# Side-chain preferences of an antibody Fv against FcbC

The binder covers a largely helical surface of FcbC, a predicted thioesterase from Brachyspira. Acidic and basic side chains are spread across this surface, with tyrosines and a few aliphatic residues among them.

Target sequence: MAHVNKTEIRVIYADTDQMGVVYHSNYLRYFEIGRTELLRELGISYKDMEEKYDIMLPVKEAFVDYKISIRYDDVIVVYTSVEKLKNVSLKLKYEIRSKEDEKILYSTGYTLHPFVNKKGQIVKPDEYLYNIMAKGK

Starting Fv: VH: EVTLKESGPALVKPTQTLTLTCTFSGFGVDLSGMSAGWIRQPPGKALEWLANIRKRGRTYYNPSLKNRLTISKDTSKNQVVLTMTNMDPVDTATYYCARARGWVFSVWGQGTMVTVSS VL: DIQMTQSPSSLSASVGDRVTITCLASEDIYLNLAWYQQKPGKAPKLLIYAADLLQSGVPSRFSGSGSGTDYTLTISSLQPEDFATYYCQQGKSDPYTFGGGTKVEIK

Backbone model:
């Protein structure tokens, strides 16, 4: 059973358009917060991944399914998990739900990340880093 | 399969500079792709981290000793060098080099005992 | 600096005993913890990294657990070769501090 990180976010005016609805691009920002917290919970921050292991996680693919509008002052929970871990890539799965009522599903999605070094080459991460991320499977 | 060996003086006088060399050897060893660190252990006491050097050359030092420490890599010789200035009798310890994987020390040298006395 | 408080400082145990060693960090280290074994006159040997990941070649009787500030090394059935001093190390931020050690002695 995959490990699921749950990250609580309070939606602010800066996240919304003139109609008080979260602008669609901010869903990717919420995914990033969830992804970062999942990895930290597994034992690796983005900073350490880059500085200690020479691995970056650029986004190759991103998908967002916008089911129910999120509005300013909502409290949301981003559910983030590892969907697939390959030798040279990581696919993450996301669900965004209401804190007040978990049955309210605002959004689902995924992101796909090749493992890339500072030189821009796709590489297999150091075994220790790979094993840390594999905890999420 | 990587082997590390420390070399340097066994005895150093107070105020002198200590230079220790760690040689990486073994099949397929290429230090340009490896990180390393130095750790010391005074007799009968706990381990103390000194410095790390990453595969790309960025250095990290124990803040309590940062003005006294220099770590460098010579990838053509598969060597990591530690220099520690202004040695004092309290610096008497066994000095270890180690291969780092991130911050974790996966393989250690046998250590070299350095005594600081007049 | 993140301080690592290791307990007990020493313990006596018999072959076959279950041994538990604890390490307390002064702040959350997010699983950035390693365990090392050191025998007298020898260099330390890595046992566990990332709090609970077993290093290749280390016997399965060794296990790590914990989160936040509290971490544990467990030896499920102590063997004669396990009498040694054990150190934890945090890797969340430099300086990468070690615990004071736990000496495991024969009873």
């Amino acid at each position: 059973m995959a490990h699921v990180n749950k990250t609580e976010i309070r939606v602010i005016y800066a996240d919304t358009d003139q109609m008080g609805v979260v602008y669609h691009s901010n869903y990717l920002r919420y995914f990033e917060i969830g992804r970062t917290e999942l990895l930290r919970e597994l034992g690796i921050s983005y900073k350490d991944m880059e500085e200690k292991y020479d691995i970056m996680l650029p986004v190759k693919e991103a998908f967002v399914d916008y089911k129910i509008s999120i509005r300013y002052d909502d409290v949301i929970v981003v559910y983030t998990s590892v969907e697939k871990l390959k030798n040279v890539s990581l696919k993450l799965k996301y669900e965004i739900r209401s804190k007040e009522d978990e049955k309210i599903l605002y959004s689902t999605g995924y992101t796909l990340h090749p493992f890339v070094n500072k030189k821009g080459q796709i590489v297999k991460p150091d075994e220790y880093l790979y094993n840390i991320m594999a905890k999420g499977k | 399969e990587v082997t590390l060996k420390e070399s340097g003086p066994a005895l150093v006088k107070p105020t002198q500079t200590l230079t220790l060399t760690c040689t990486f050897s073994g099949f397929g060893v290429d230090l340009s792709g490896m990180s390393a660190g130095w750790i010391r252990q005074p007799p009968g006491k706990a381990l103390e981290w000194l410095a790390n050097i990453r595969k790309r050359g960025r250095t990290y030092y124990n803040p309590s000793l940062k003005n006294r420490l220099t770590i460098s890599k010579d990838t053509s010789k598969n060597q990591v060098v530690l220099t520690m200035t202004n040695m004092d009798p309290v610096d008497t310890a066994t000095y270890y080099c180690a291969r780092a994987r991130g911050w974790v020390f996966s393989v250690w040298g046998q250590g070299t005992m350095v005594t600081v006395s007049s | 600096d993140i301080q690592m408080t290791q307990s007990p400082s020493s313990l006596s145990a018999s072959v076959g005993d279950r041994v538990t060693i604890t390490c307390l960090a002064s702040e959350d280290i997010y699983l950035n913890l390693a365990w090392y074994q050191q025998k007298p006159g020898k260099a330390p040997k890595l046992l566990i990294y990332a709090a609970d990941l077993l290093q290749s070649g280390v016997p399965s009787r060794f296990s790590g657990s914990g989160s936040g500030t509290d971490y544990t090394l467990t030896i499920s059935s102590l063997q004669p070769e396990d009498f040694a001093t054990y150190y934890c190390q945090q890797g969340k931020s430099d300086p990468y501090t070690f615990g004071g050690g736990t000496k495991v002695e024969i009873k």

All structures here are computed, and the effect of each swap is inferred from a modelled interface rather than measured. Binder residues are marked HC (heavy chain) or LC (light chain), and unmarked residues belong to the target. Numbering runs sequentially along each chain and follows no antibody scheme. Each variant is built on, and compared with, the best design so far, called the current lead.

## CDR-H3 and the light-chain face

The first variant is HC W103Y with LC L31I/L53F. In the starting design, HC W103 of CDR-H3 lies against K52, LC L31 of CDR-L1 touches L42, and LC L53 of CDR-L2 rests on N131, I132 and K135. Once these swaps are made, the predicted interaction with the target is severely undermined. No reliable binding arrangement emerges, and the loss cannot be assigned to any one swap.

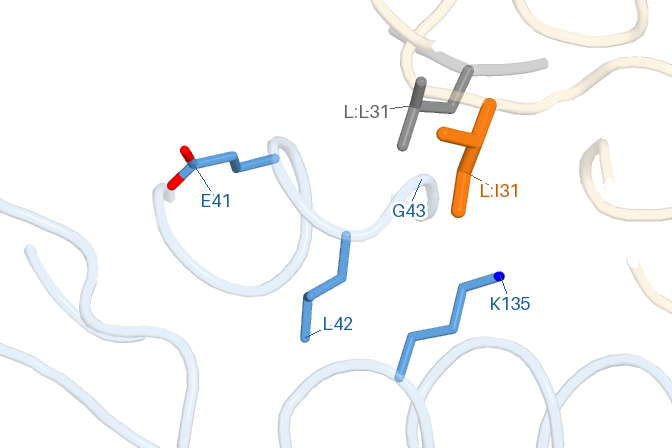
LC L31I near target E41, L42, G43 and K135, with the old side chain in gray, the new one in orange and the target residues in blue. These views use one predicted model apiece and draw its polar contacts as dashes; a bond that most other predictions lack is treated as absent in the text.

HC S106T alters a CDR-H3 serine that sits against Y128. In this variant, the modelled bond with the target is far weaker than in the current lead, and the position of the Fv becomes uncertain. Threonine adds only a methyl group, which suggests there is little spare room beside the target's tyrosine ring.

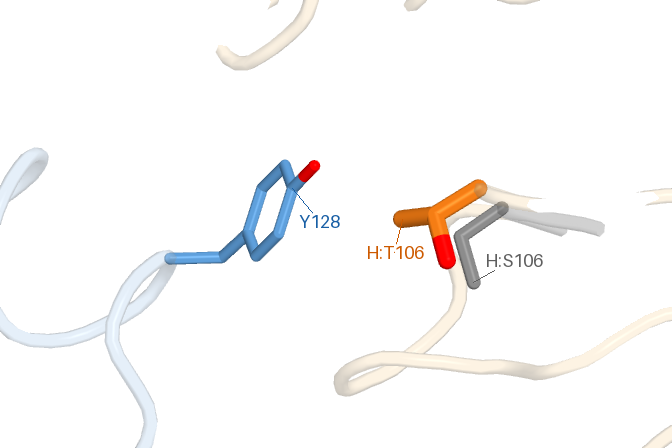
HC S106T beside target Y128.

LC L31I/Y49R/L53I changes the same light-chain leucines along with framework residue LC Y49, which contacts Y128 and hydrogen-bonds to N131. Judged against the current lead, the variant's predicted hold is far looser, with no dependable placement on FcbC. Losing an aromatic partner for Y128 may contribute, but the swaps are not separated here.

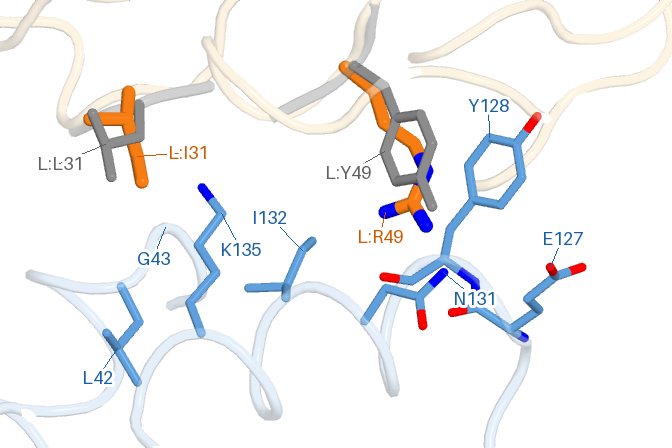
LC L31I/Y49R, overlaid on the earlier design's pose, with target L42, Y128, N131 and K135.

HC G102A/S106R is paired with LC A50V. HC G102 only grazes K52 and Y53, HC S106 adjoins Y128, and LC A50 touches I132 while its backbone hydrogen-bonds to K135. With these swaps, the computed interaction is greatly weakened, and the complex is too uncertain to interpret. Each swap enlarges a small residue, so crowding is a plausible cause.

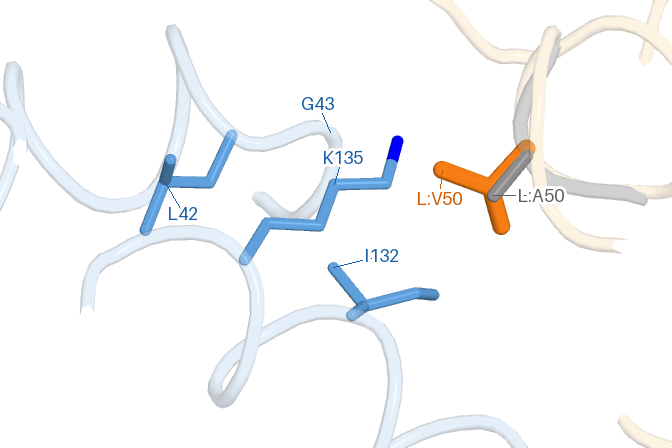
LC A50V, overlaid on the earlier design's pose, with target L42, G43, I132 and K135.

HC W103A reduces the tryptophan lying against K52 to a methyl side chain. In this variant, predicted binding is far stronger than in the starting design, and it becomes the current lead. The alanine hardly reaches K52, but the backbone of LC K92 now hydrogen-bonds to that target lysine, while LC L31 leaves L42. The bulky indole may have kept K52 from the polar partners that suit its charged tip.

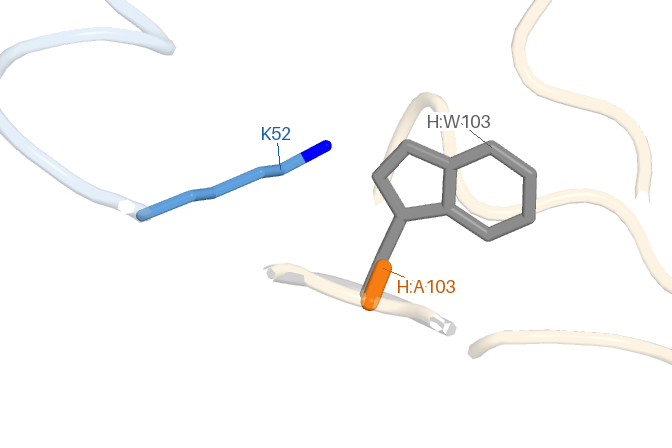
HC W103A beside target K52.

## CDR-L1 and the heavy-chain arginines

LC L31I, now made alone, replaces a leucine that rests on G43 in the current lead. Against that lead, the modelled hold is looser. The isoleucine touches L42, and LC N32 gains a hydrogen bond to the G43 backbone. These contacts do not explain the decline, although branching close to the backbone may fit this loop less well.

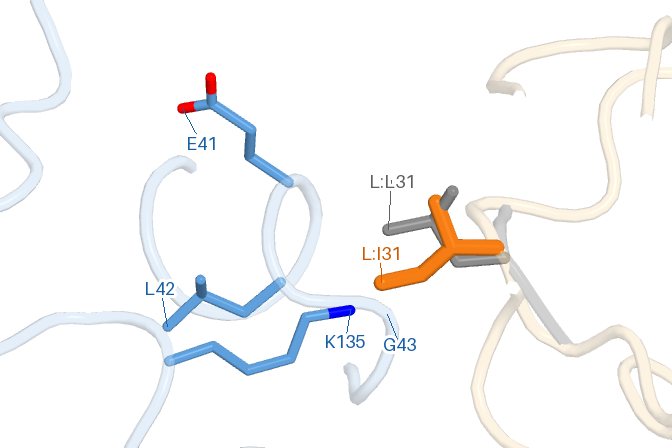
LC L31I near target E41, L42, G43 and K135.

HC R101G removes a CDR-H3 arginine that lies across D126 and Y128 and forms salt bridges with D126 and E127. Once it is gone, the predicted interaction is badly undermined. Glycine scarcely reaches the target, HC K55 parts from D54, and LC L46 parts from Y128. HC R54 and HC Y60 gain hydrogen bonds to the target backbone, though HC R54 also nears the like-charged K118. The likely cost is the loss of a side chain spanning D126 and Y128.

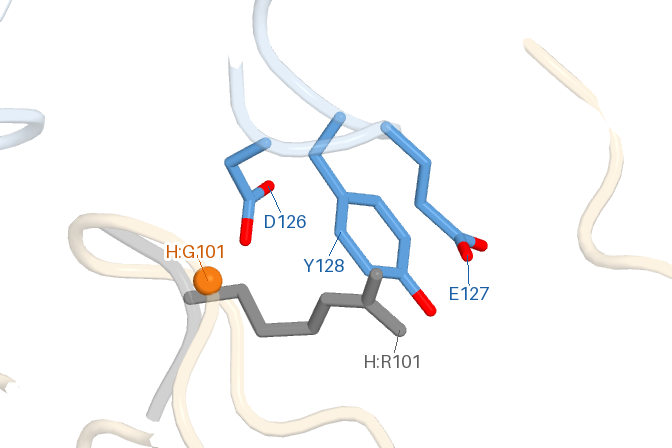
HC R101G with target D126, E127 and Y128.

HC R56Y replaces a CDR-H2 arginine that forms a salt bridge with D54 but also lies against the positive K119. In this variant, the bond is predicted to be about as strong as in the current lead, which keeps its arginine. The tyrosine contacts D54, K118 and K119. Relief of repulsion and added packing may offset the lost salt bridge.

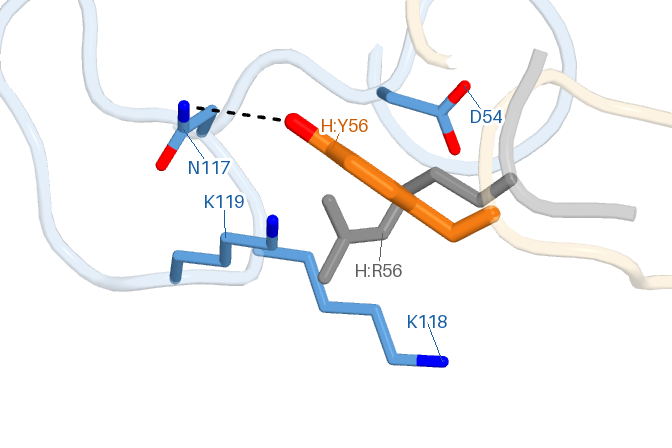
HC R56Y with target D54, N117, K118 and K119.

LC L31R puts a long, charged side chain in place of the leucine on G43. Judged against the current lead, its computed hold is far looser. The arginine ends up near K135, and HC R101 loses its packing against D126. Repulsion from the target lysine probably unsettles the fit.

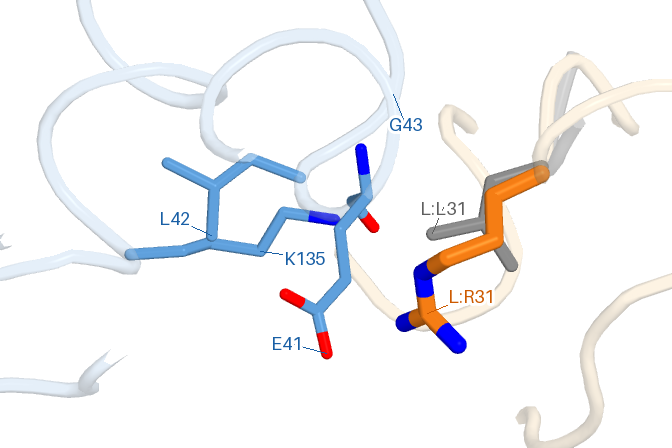
LC L31R near target E41, L42, G43 and K135.

HC R54G/R58N/R101H replaces three arginines. In the current lead, HC R54 touches K52, HC R58 has no persistent partner, and HC R101 engages D126, E127 and Y128. Once the swaps are made, the predicted interaction is greatly strengthened, and this variant becomes the current lead, with HC W103A retained.

HC H101 still lies against D126 and Y128, and it hydrogen-bonds to D126 and, through its backbone, to Y53. HC N58 bonds to the E51 backbone, while HC G54 makes no lasting contact. Elsewhere, HC R56 and LC N32 gain hydrogen bonds to the backbones of E50 and G43, respectively, and HC Y60 meets K52. Contacts from HC K55 to D54, LC Y30 to R40 and LC L31 to G43 lapse. Shorter, less positive side chains may let the heavy chain settle closer around K52, but no single swap can take the credit.

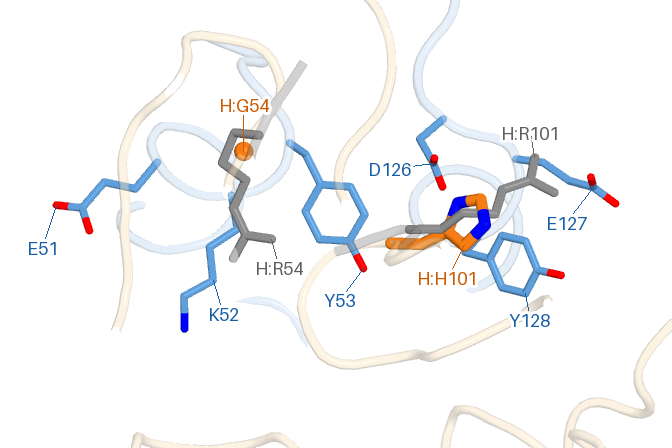
HC R54G/R101H with target E51, K52, Y53, D126 and Y128.

## The surroundings of K52 and N131

HC R56Y is next combined with LC L53S/Y96E. HC R56 now pairs with D54, touches K118 and bonds to the E50 backbone. LC L53 rests on N131 and K135, and LC Y96 of CDR-L3 hydrogen-bonds to K52. In this variant, the modelled bond is weaker than in the current lead. HC Y56 hydrogen-bonds to D54 and LC S53 to K135, but LC E96 finds no stable partner despite carrying the opposite charge to K52. The new bonds apparently do not repay what the swaps jointly remove.

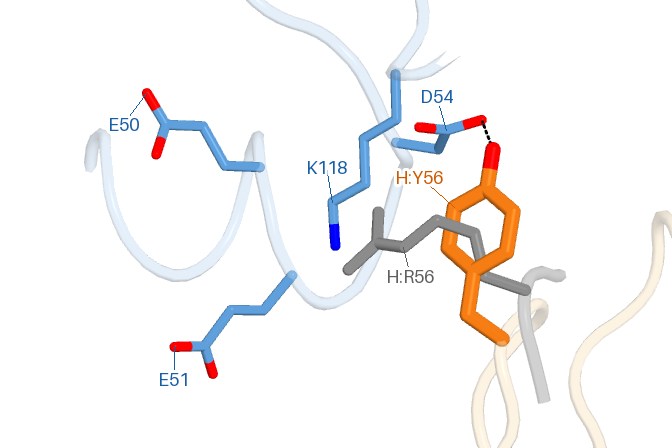
HC R56Y with target E50, E51, D54 and K118.

LC Y49L changes the framework tyrosine that lies against Y128 and N131 and hydrogen-bonds to the latter. Compared with the current lead, the expected hold is looser. Leucine keeps contact with Y128 but not N131. LC Y30 and LC L46 regain packing, while LC N32 and LC Q55 lose theirs and HC R56 loses its bond to E50. The tyrosine's reach and hydroxyl group seem to supply something that a smaller hydrophobic residue cannot.

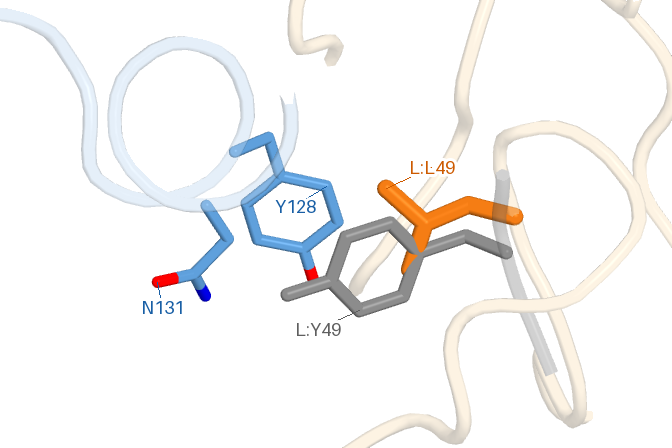
LC Y49L beside target Y128 and N131.

## CDR-H3 between Y53 and Y128, and its light-chain neighbours

HC G102E with LC N32L/D52N alters the glycine that skims K52 and Y53, the asparagine bonded to the G43 backbone, and the aspartate paired with K135. Once these swaps are made, the predicted interaction is severely undermined, and the Fv has no well-defined placement. Added bulk and charge in CDR-H3, the removal of light-chain polar contacts, or both could be responsible.

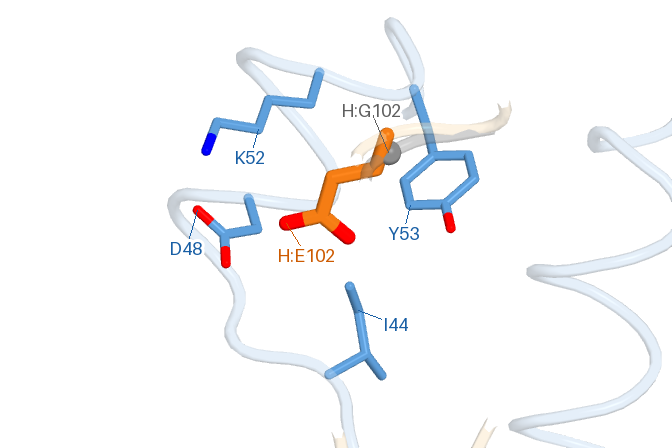
HC G102E with target I44, D48, K52 and Y53.

HC H101G removes the histidine that engages D126 and Y128 with its ring and Y53 with its backbone. In this variant, computed binding is far weaker than in the current lead. Only the backbone bond to Y53 survives at this position. Together with HC R101G, this suggests that a polar side chain reaching both D126 and Y128 matters, whether it is arginine or histidine.

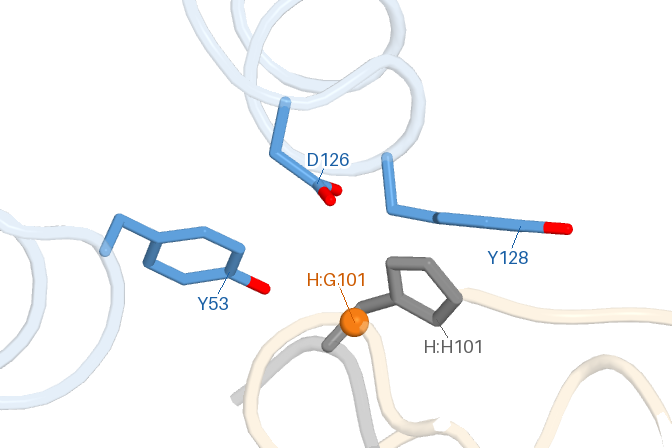
HC H101G with target Y53, D126 and Y128.

HC G102I with LC Y49W/Y96D replaces the glycine near Y53, the tyrosine on Y128 and N131, and the tyrosine bonded to K52. Judged against the current lead, the predicted hold is far looser. The structure is too uncertain to show new contacts, so crowding by the larger residues and loss of the K52 bond remain only possible causes.

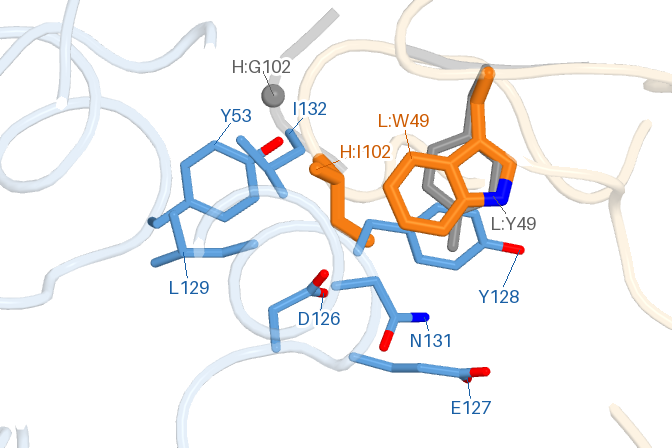
HC G102I and LC Y49W, overlaid on the earlier design's pose, with target Y53, D126, Y128, N131 and I132.

HC S106W puts an indole where serine meets Y128. With this swap, the modelled interaction is greatly weakened, and no trustworthy complex forms. As with threonine at this position, the simplest inference is that a larger side chain does not fit.

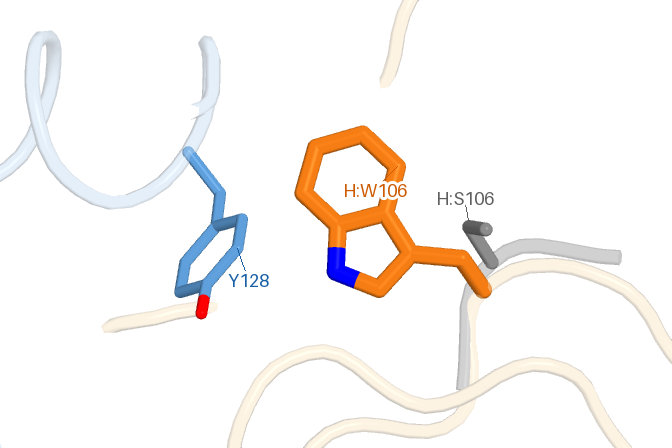
HC S106W beside target Y128.

HC H101V/G102I with LC Y49L changes the histidine on D126 and Y128, the adjacent glycine near Y53, and the tyrosine bonded to N131. In this variant, the predicted bond is far weaker than in the current lead, and the binding geometry is unresolved. LC Y49L is unfavourable alone, and lost hydrogen bonding or added bulk in CDR-H3 may deepen the effect.

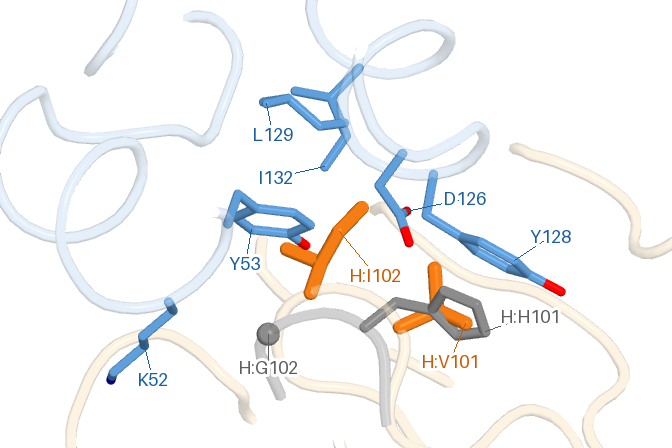
HC H101V/G102I, overlaid on the earlier design's pose, with target K52, Y53, D126 and Y128.

## The interface as a whole

The best design overall carries HC R54G/R58N/R101H/W103A and an unchanged light chain. Its interface is modelled with confidence, and its predicted binding is far better than that of the starting Fv.

Final Fv: VH: EVTLKESGPALVKPTQTLTLTCTFSGFGVDLSGMSAGWIRQPPGKALEWLANIGKRGNTYYNPSLKNRLTISKDTSKNQVVLTMTNMDPVDTATYYCARAHGAVFSVWGQGTMVTVSS VL: DIQMTQSPSSLSASVGDRVTITCLASEDIYLNLAWYQQKPGKAPKLLIYAADLLQSGVPSRFSGSGSGTDYTLTISSLQPEDFATYYCQQGKSDPYTFGGGTKVEIK

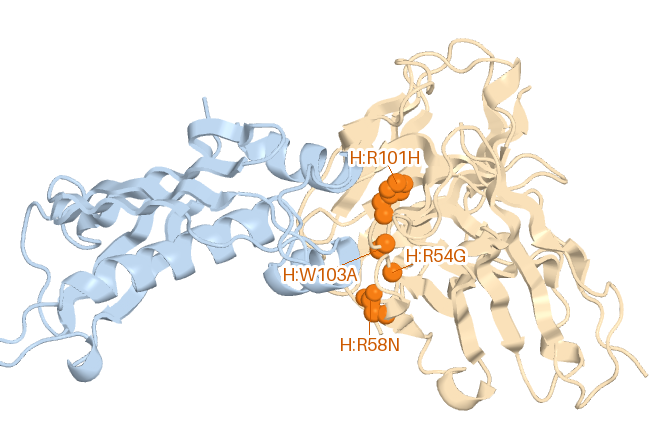
The final complex, with the target in pale blue, the binder in pale orange and the side chains that differ from the start as orange spheres.

The predictions favor a binder that closely surrounds Y128, using HC H101, HC V104, HC S106, LC Y49 and LC Q55. HC position 101 calls for a polar side chain that also reaches D126, HC position 106 for a small serine, and LC position 49 for a tyrosine that can bond to N131.

Around E50 to D54, they favor a small residue at HC position 103, with K52 met by HC Y60, LC D94 and LC Y96. Glycine and asparagine at HC positions 54 and 58 are supported only as a set with HC H101. HC R56 pairs with D54, although tyrosine does about as well when tested alone. At K135, the best design keeps the charge of LC D52, the backbone bond from LC A50 and the packing of LC L53, none of which is tested singly.

The predictions disfavor glycine at HC position 101, tryptophan at HC position 103, enlargement of HC S106, leucine at LC position 49, and isoleucine or especially arginine in place of LC L31. They also suggest keeping HC G102, though every replacement there comes with other swaps.